# Side-chain changes in a minibinder for a YokE-like PH domain protein

Target, a YokE-like PH domain-containing protein from Alkalibacterium (possibly one domain of it): MNNKINTLEQEEDTVKDILKELDITINNNYFRAEKGVRPALHKLFSYSMIYLGYIMKFYYLTFTNDQLILFEAPDSRDAVKENITRIKYEDIEEFTVEKKFIKYYIQFKYDNKQYYFYIDADGAYSFTGLNTSDTNFHSLKERNFMGLLNK

Starting minibinder, 91 residues: MAKEILKELKRILKDFLKKGSFTPKDKEKIKEIYKEVTKNSDNIKLKKFASDAYMFLKALENDEYDVTKEEAQEFAKALLKVARRLLKELQ

Predicted structure:
Amino acid sequence: MNNKINTLEQEEDTVKDILKELDITINNNYFRAEKGVRPALHKLFSYSMIYLGYIMKFYYLTFTNDQLILFEAPDSRDAVKENITRIKYEDIEEFTVEKKFIKYYIQFKYDNKQYYFYIDADGAYSFTGLNTSDTNFHSLKERNFMGLLNK
Amino acid sequence: MAKEILKELKRILKDFLKKGSFTPKDKEKIKEIYKEVTKNSDNIKLKKFASDAYMFLKALENDEYDVTKEEAQEFAKALLKVARRLLKELQ
């Protein structure tokens, strides 16, 4: 049995299966982003071997009606189910989304921990005319990230 | 050259994780390694690793970054993992 994920398309299909198993409605409400370090250190290390190899992780952020769902991009179907973080919007503080240079900087505080996510959603990467994360990111932006930007 | 440099950086990084700081001697060794590797090595991965170690040291020395203990631990652990991986590749 081969549970290994080898392509971005396989990864995204696995993510959709995970969301369905969690009984989460999919409506252009998830995207892939780089989970990293605060902006000053990101600027210094973002092209370094240590950052790209070990510090940075790709994550999926899913915005439901009442909570943000976080999990690391799966490398197989089974590993991701064990490390899912669910955050009620009421518990998220200081949620911001800001474009700097060529990336969007997504930051928020939860449980005394600061989160930093980065996504290049304005056409820096092209798949055969379609990029689901870019489309979904912009859809969420039109919805003020389910009201988080209006808090 | 590569193996000995990687073993020395590994030692320095393990000590850093234990003590929470670089000694003056270890700081100087990181700088010497960076200069030596940049000048004399054609090993691209070793050059990049030595550069990463040097950048980490400079970030710690520059008060403007205000690197926390938690951040320093995270970066030092990543450097140690790279050192171990590169040593394994040489064997």
């Amino acid at each position: 049995m081969n549970n290994k994920i080898n392509t971005l398309e396989q990864e995204e299909d696995t993510v959709k299966d995970i969301l369905k198993e969690l009984d989460i409605t999919i409506n252009n409400n998830y995207f892939r982003a780089e989970k990293g370090v605060r902006p000053a250190l990101h600027k210094l290390f973002s092209y370094s071997m240590i950052y790209l190899g070990y510090i940075m992780k790709f994550y999926y952020l899913t915005f439901t009606n009442d909570q943000l769902i976080l999990f690391e991009a799966p490398d197989s179907r089974d590993a991701v189910k064990e490390n899912i973080t669910r955050i009620k919007y009421e518990d998220i503080e200081e949620f911001t989304v800001e474009k700097k240079f060529i990336k969007y900087y997504i930051q928020f505080k939860y449980d005394n921990k600061q989160y930093y996510f980065y996504i290049d959603a304005d056409g820096a990467y092209s798949f055969t005319g379609l990029n689901t994360s870019d489309t979904n990111f912009h859809s969420l932006k039109e919805r003020n990230f389910m009201g988080l930007l209006n808090k | 050259m590569a193996k000995e440099i990687l073993k020395e950086l590994k030692r320095i990084l393990k000590d850093f994780l234990k003590k929470g700081s670089f000694t003056p001697k270890d700081k100087e060794k990181i700088k010497e390694i960076y200069k030596e590797v940049t000048k004399n090595s054609d090993n691209i991965k070793l050059k990049k690793f030595a550069s990463d170690a040097y950048m980490f040291l400079k970030a710690l020395e520059n008060d403007e970054y205000d690197v926390t203990k938690e951040e320093a631990q995270e970066f030092a652990k990543a450097l140690l993992k790279v050192a171990r991986r590169l040593l394994k590749e040489l064997q």

The site is a largely hydrophobic, helical patch of the target formed by Leu41, Leu44, Phe45, Met49, Ile50, Tyr54 and Ile55, with Val37, Arg38 and Ser48 in adjoining loops. The binder covers it with helix 3, helix 4 and the loop between them. Nothing here has been measured: all structures and effects on binding are model predictions.

Each variant is built on and compared with the template, the best design so far, which is initially the starting minibinder. Changes always refer to binder positions.

## F49R/V67E

Binder Phe49, in helix 3, grazes target Met49, and loop residue Val67 lies at the fringe of target Arg38 and Leu41. The pair is predicted to be strongly deleterious, and the complex cannot be modelled reliably. Both changes put charge beside hydrophobic target residues, which may be costly even where contact is light.

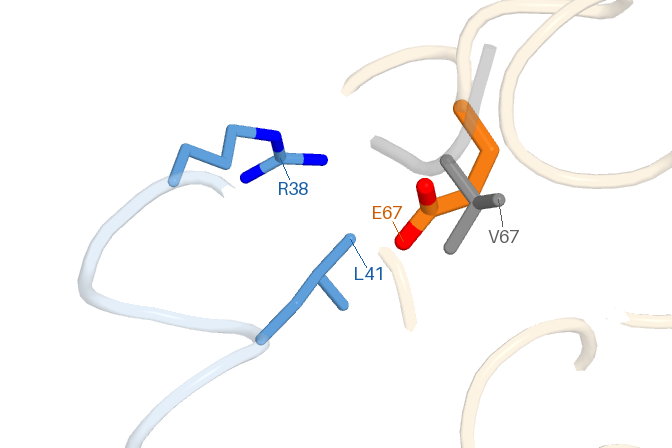
V67E laid onto the template's pose near target Arg38 and Leu41, with the old side chain gray, the new one orange and target residues blue. Throughout, dashed lines are the polar contacts of just the one model drawn; only those that persist from model to model count as bonds in the text.

## D52K/A59M

In helix 3, binder Asp52 lies against target Ser48, Met49 and Ile50 and hydrogen-bonds to the backbone of the latter two. Binder Ala59 touches target Phe45. The predicted effect is strongly deleterious, with no dependable placement of the binder. Lysine cannot accept hydrogen bonds from backbone amides as aspartate can, and methionine may crowd the space alanine occupies.

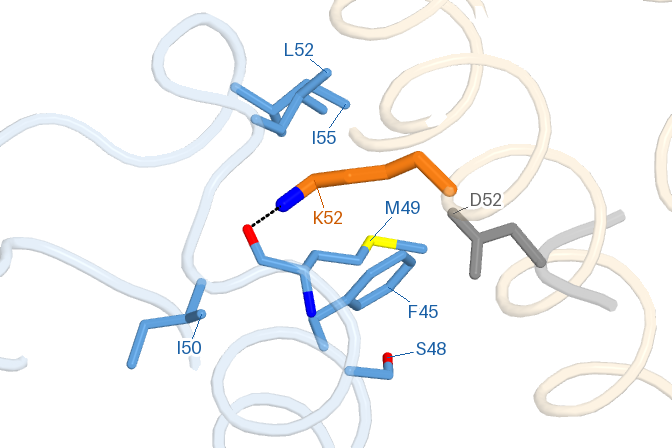
D52K with target Phe45, Ser48, Met49 and Ile50.

## M55W/D66E

Binder Met55, in helix 3, rests on target Phe45, while loop residue Asp66 makes a backbone hydrogen bond to target Arg38. This variant is predicted to be strongly deleterious. Trp55 still meets Phe45, but Glu66 loses the hydrogen bond, and helix 3 gives up other contacts with target Met49 and Phe45. The bulky indole may push the helix out of position, though the loop change could also be responsible.

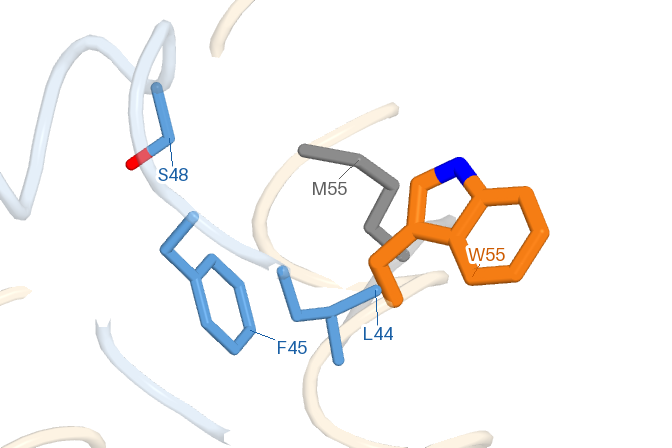
M55W with target Leu44, Phe45 and Ser48.

## D52L/F56I

Binder Asp52 holds the backbone of target Met49 and Ile50, and Phe56, a turn along helix 3, brushes target Phe45. Replacing both is predicted to be strongly deleterious and leaves the binding mode uncertain. Leucine resembles aspartate in shape but cannot hydrogen-bond through its side chain, so it may strand polar groups on the target. Losing the ring at 56 could add to the cost.

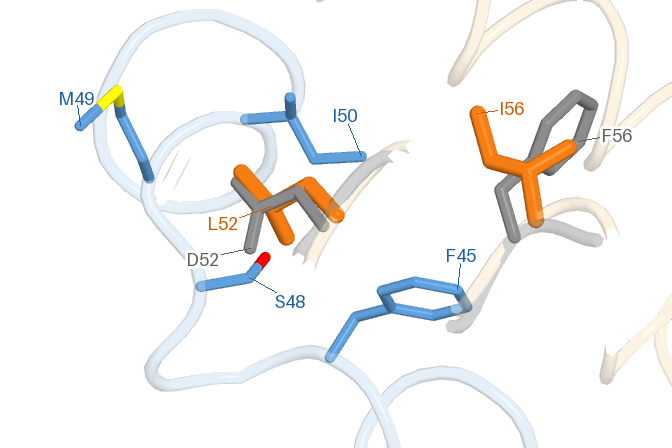
D52L/F56I laid onto the template's pose, with target Phe45, Ser48, Met49 and Ile50.

## K48R/L79F

Binder Lys48, in helix 3, leans on target Met49, and Leu79, in helix 4, on target Ile50. The combination is predicted to be deleterious. Both new residues keep those partners, but binder Lys45 and Asp52 leave target Met49, and Ala59 leaves target Phe45. New contacts form elsewhere, suggesting that the larger side chains shift the helices without improving the fit.

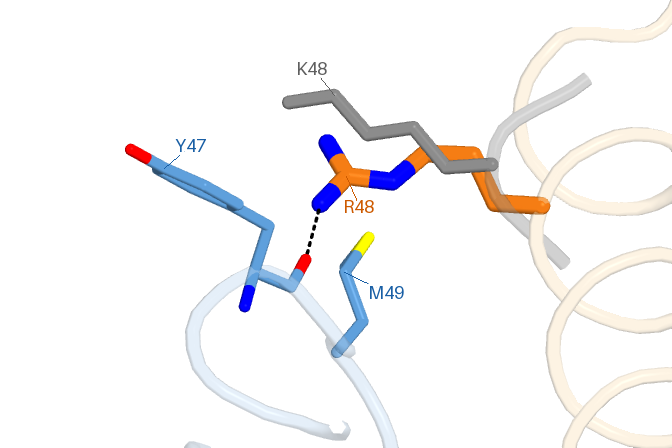
K48R with target Tyr47 and Met49.

## K81L/R85I

In helix 4, binder Lys81 lies along target Tyr54, which Arg85 only just reaches. Making both hydrophobic is predicted to be strongly deleterious. Leu81 and Ile85 meet the tyrosine much as before, so local contacts do not explain the result. Long, charged side chains may suit this edge because they can cover a ring while keeping their tips in water.

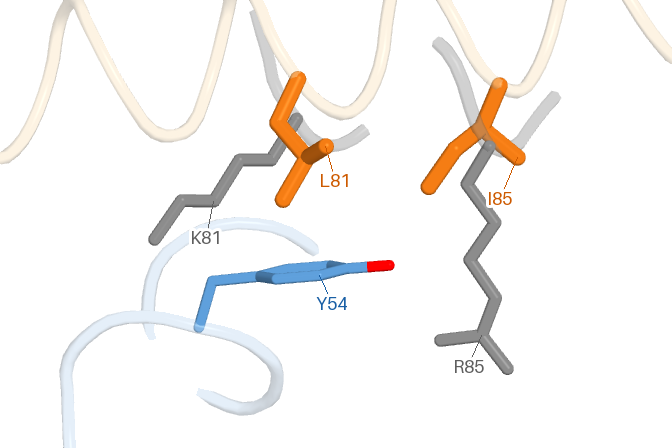
K81L/R85I with target Tyr54.

## E74D/A78G

Binder Glu74 touches target Ile55, and Ala78, a turn along helix 4, sits against target Ile50 and Ile55. Shortening both is predicted to be strongly deleterious, and no credible complex emerges. The changes remove carbon facing the isoleucines, and both new residues favor helices less, so packing and helix stability may suffer together.

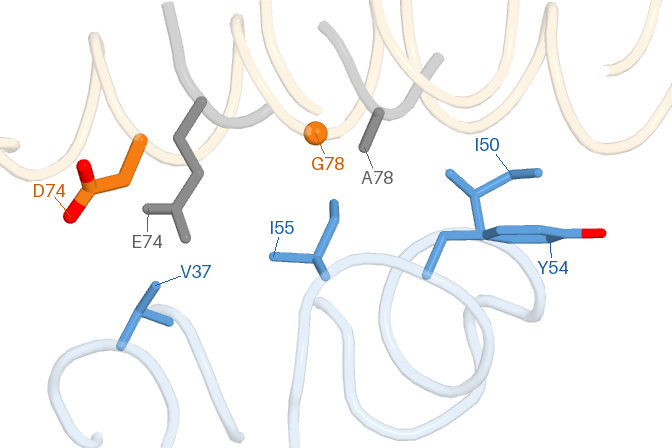
E74D/A78G with target Val37, Ile50, Tyr54 and Ile55.

## D52W/E74L

These changes replace binder Asp52, hydrogen-bonded to the backbone of target Met49 and Ile50, and Glu74, which touches target Ile55. The predicted outcome is strongly deleterious. Trp52 covers the same target residues without the hydrogen bonds, and helix 3 loses other contacts with target Met49 and Phe45. Leu74 keeps its contact with Ile55, making the tryptophan the likelier cause.

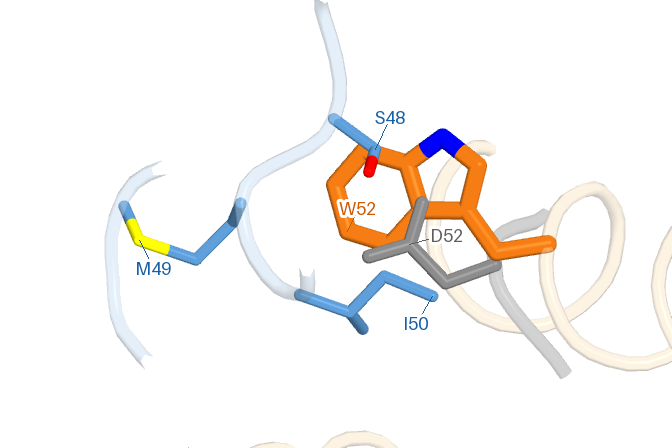
D52W with target Ser48, Met49 and Ile50.

## V67F/V82A

Binder Val67 makes only glancing contact with target Arg38 and Leu41, whereas Val82, in helix 4, meets target Met49, Ile50 and Tyr54. The pair is predicted to be beneficial and becomes the new template.

Phe67 now sits against target Leu41, as does binder Tyr65, and binder Phe49 settles onto target Met49. Ala82 retains only Tyr54, and a few other contacts with Met49 and Ile50 lapse. Better coverage of Leu41 plausibly outweighs these losses, although neither change is tested alone.

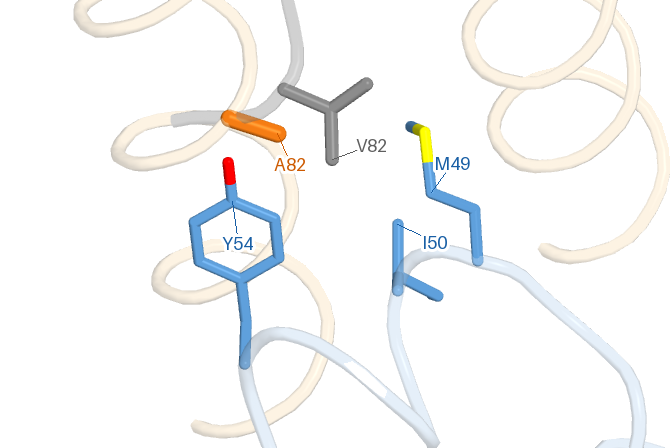
V82A with target Met49, Ile50 and Tyr54.

## D52Y/E71Q

Binder Asp52 still bonds to the backbone of target Met49 and Ile50. Glu71, in helix 4, touches target Leu41 and forms a salt bridge with target Arg38. Changing both is predicted to be strongly deleterious, with no trustworthy docked structure. Tyrosine is much larger than aspartate and glutamine is uncharged, so the binder probably loses a polar anchor on each side of the patch.

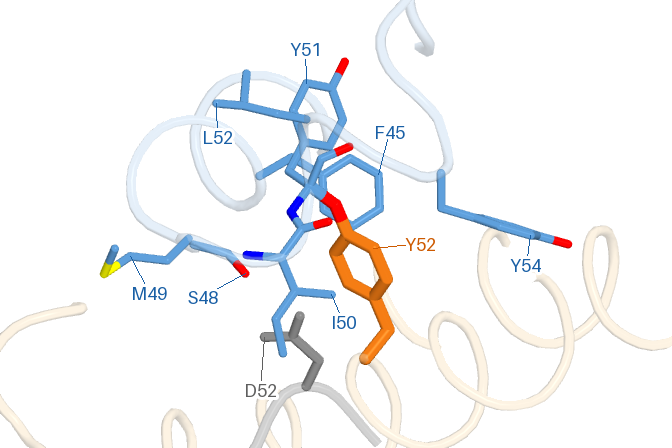
D52Y with target Ser48, Met49, Ile50 and their neighbors.

## M55I/E71F

Binder Met55 contacts target Phe45, and Glu71 pairs with target Arg38 beside Leu41. This variant is predicted to be strongly deleterious. Binder Ile55 adds target Leu44, and Phe71 spreads over target Val37, Leu41, Phe45 and Ile55. However, the salt bridge is gone and binder Phe75 loses Val37 and Leu41. The new ring seems to compete with Phe75, and the beta-branched isoleucine may also suit helix 3 poorly.

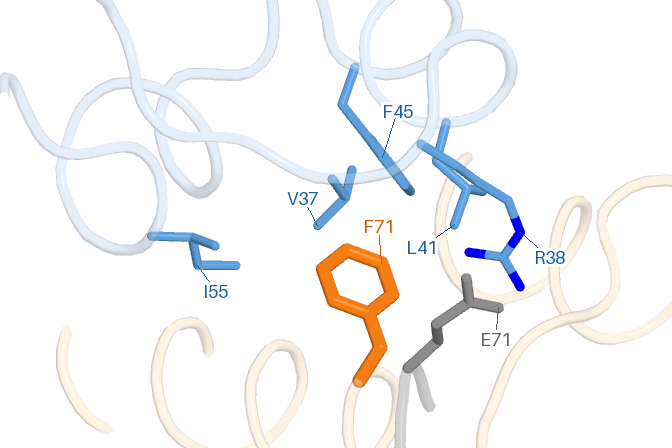
E71F with target Val37, Arg38, Leu41, Phe45 and Ile55.

## A59S/A82L

Binder Ala59 touches target Phe45, and Ala82 touches target Tyr54. The two changes together are predicted to be neutral, so the template stays. Ser59 keeps its partner, and Leu82 regains target Met49 and Ile50, while binder Phe49 slips off Met49. Unless opposing effects cancel, position 82 tolerates a range of sizes, hinting that Phe67 matters more to the template than Ala82 does.

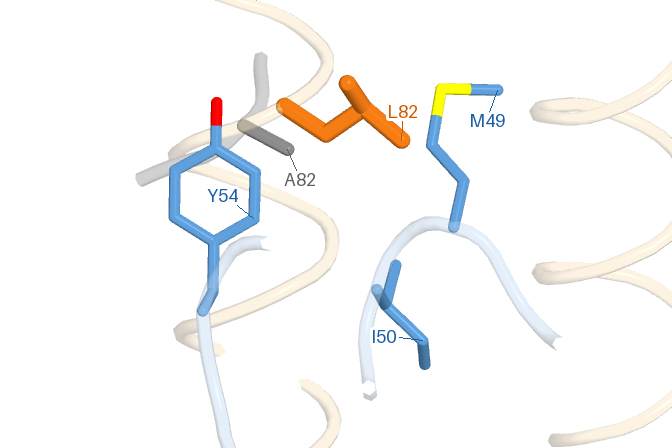
A82L with target Met49, Ile50 and Tyr54.

## Y65N/F75L

Binder Tyr65, in the loop, lies over target Leu41 and Leu44 and makes a backbone hydrogen bond to Arg38. Phe75, in helix 4, sits centrally among target Val37, Leu41, Phe45, Ile50 and Ile55. Exchanging these rings is predicted to be strongly deleterious, and the binder finds no well-defined position. The smaller replacements probably leave too much of the hydrophobic patch uncovered.

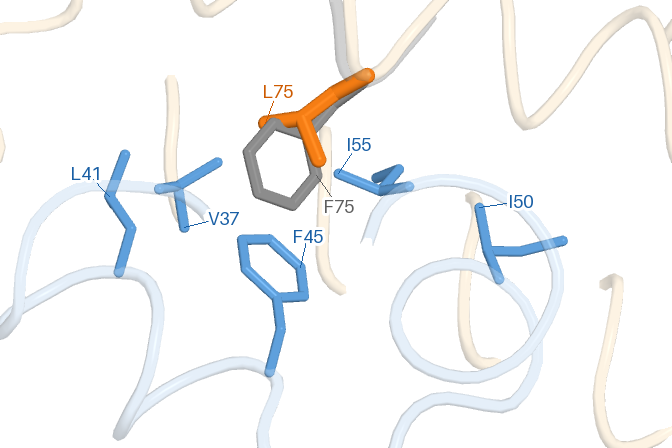
F75L with target Val37, Leu41, Phe45, Ile50 and Ile55.

## D52E/E71D

These changes keep the charges but alter the reach of binder Asp52, at the target backbone, and Glu71, at target Arg38. The swap is predicted to be deleterious. Glu52 hydrogen-bonds to target Ser48 and the Met49 backbone but loses the bond to Ile50. Asp71 touches target Val37 and no longer forms the salt bridge. Side-chain length therefore appears to matter as well as charge.

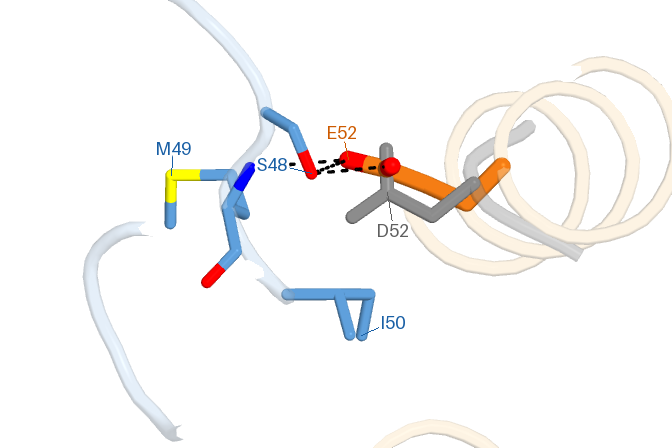
D52E with target Ser48, Met49 and Ile50.

## F67Y/F75L

Binder Phe67 covers target Leu41, and Phe75 fills the middle of the patch around target Phe45. The predicted effect is strongly deleterious, and the modelled arrangement is unreliable. F75L fares equally badly here and alongside Y65N, which points to a need for the ring at 75. A cost from the added hydroxyl at 67 cannot be excluded.

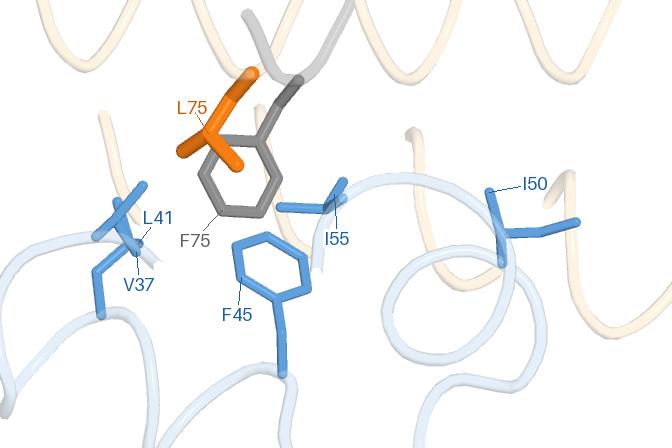
F75L with target Val37, Leu41, Phe45, Ile50 and Ile55.

## M55L/E74L

Binder Met55 rests on target Phe45, and Glu74 on target Ile55. The double change to leucine is predicted to be beneficial and is carried forward with V67F/V82A as the template.

Leu55 reaches target Leu44 as well as Phe45, and Leu74 gives target Ile55 a nonpolar partner. Binder Phe49 gains target Ile50 and Asp52 adds a hydrogen bond to target Ser48, though Phe75 loses Leu41 and Ile50. Leucine likely works by combining hydrophobicity, moderate size and a preference for helices, but the contributions cannot be separated. The result also strengthens the case against Trp52 in D52W/E74L.

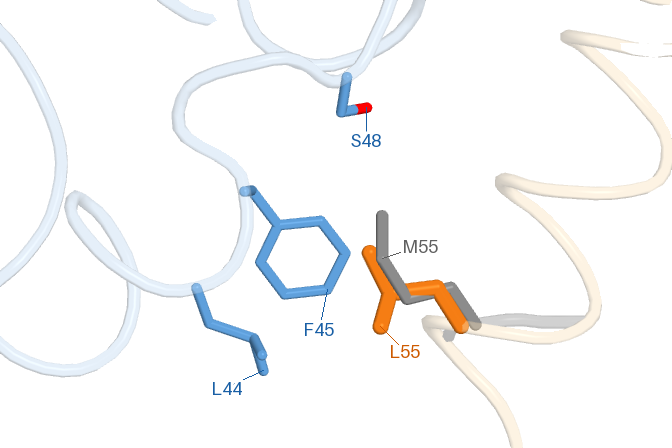
M55L with target Leu44, Phe45 and Ser48.

## K48Q/A83V

Binder Lys48 touches target Met49, while Ala83, in helix 4, has no persistent target contact. This pair is predicted to be neutral and is not kept. Gln48 maintains the contact, Val83 remains outside the interface, and binder Phe75 picks up target Tyr51. The contact with Met49 probably relies on the aliphatic stem that lysine and glutamine share.

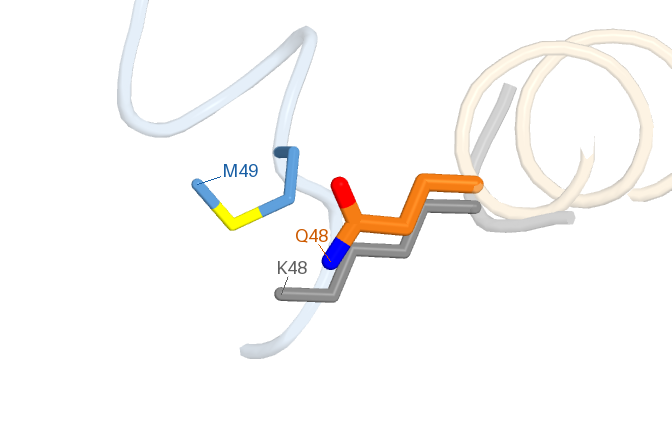
K48Q with target Met49.

## K48Q/D66N

Binder Lys48 lies against target Met49, and Asp66 bonds through its backbone to target Arg38. Removing both charges is predicted to be neutral, leaving the template unchanged. Gln48 and Asn66 preserve both interactions. A main-chain bond needs no side-chain charge, and asparagine, being closer to aspartate in size than glutamate is, may better preserve the loop's shape.

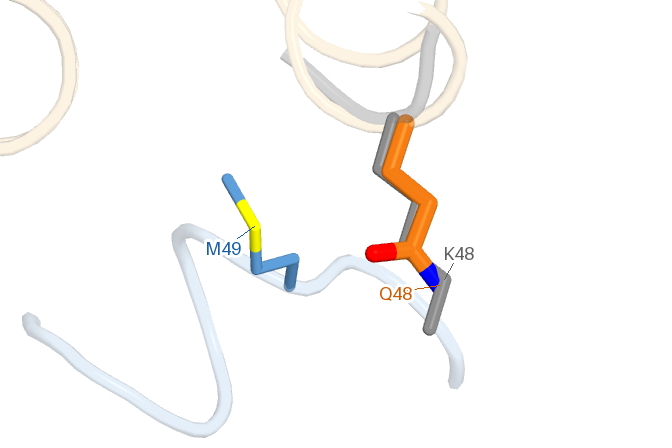
K48Q with target Met49.

## The resulting design

The best design carries M55L/V67F/E74L/V82A. It is predicted to bind better than the starting minibinder, and its interface is modelled with confidence.

Final sequence: MAKEILKELKRILKDFLKKGSFTPKDKEKIKEIYKEVTKNSDNIKLKKFASDAYLFLKALENDEYDFTKEEAQLFAKALLKAARRLLKELQ

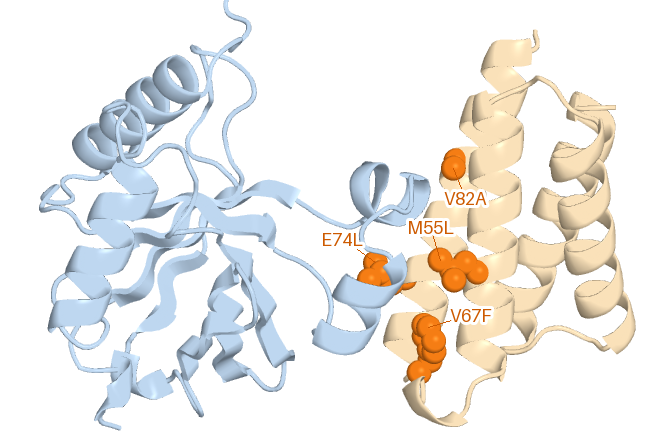
The whole final complex, with the target pale blue, the binder pale orange and the side chains that differ from the start as orange spheres.

## What the target wants from a binder

The predictions favor a hydrophobic center flanked by precisely placed acids, though paired changes make each single-position preference an inference. Binder Asp52 is the best-supported anchor: it bonds to target Ser48 and the backbone of Met49 and Ile50, and every variant replacing it is predicted to be deleterious. The same holds for Glu71, whose length and charge suit target Arg38.

Between them, the predictions favor Phe75 over target Val37, Phe45 and Ile55, with Tyr65 and Phe67 covering target Leu41 and the loop backbone bonding to Arg38. Leucine suits binder position 55, facing target Leu44 and Phe45, and position 74, facing target Ile55. Binder Phe49 and Leu79 cover target Ile50, while small residues fit at 59 and 78. There is latitude for glutamine at 48, asparagine at 66 and leucine at 82.

The predictions argue against new charges at 49 and 67, larger rings at 55, 71 or 79, glycine at 78, and hydrophobic replacements for Lys81 and Arg85 near target Tyr54. Added hydrophobic contact appears to help only when it leaves the polar anchors in place.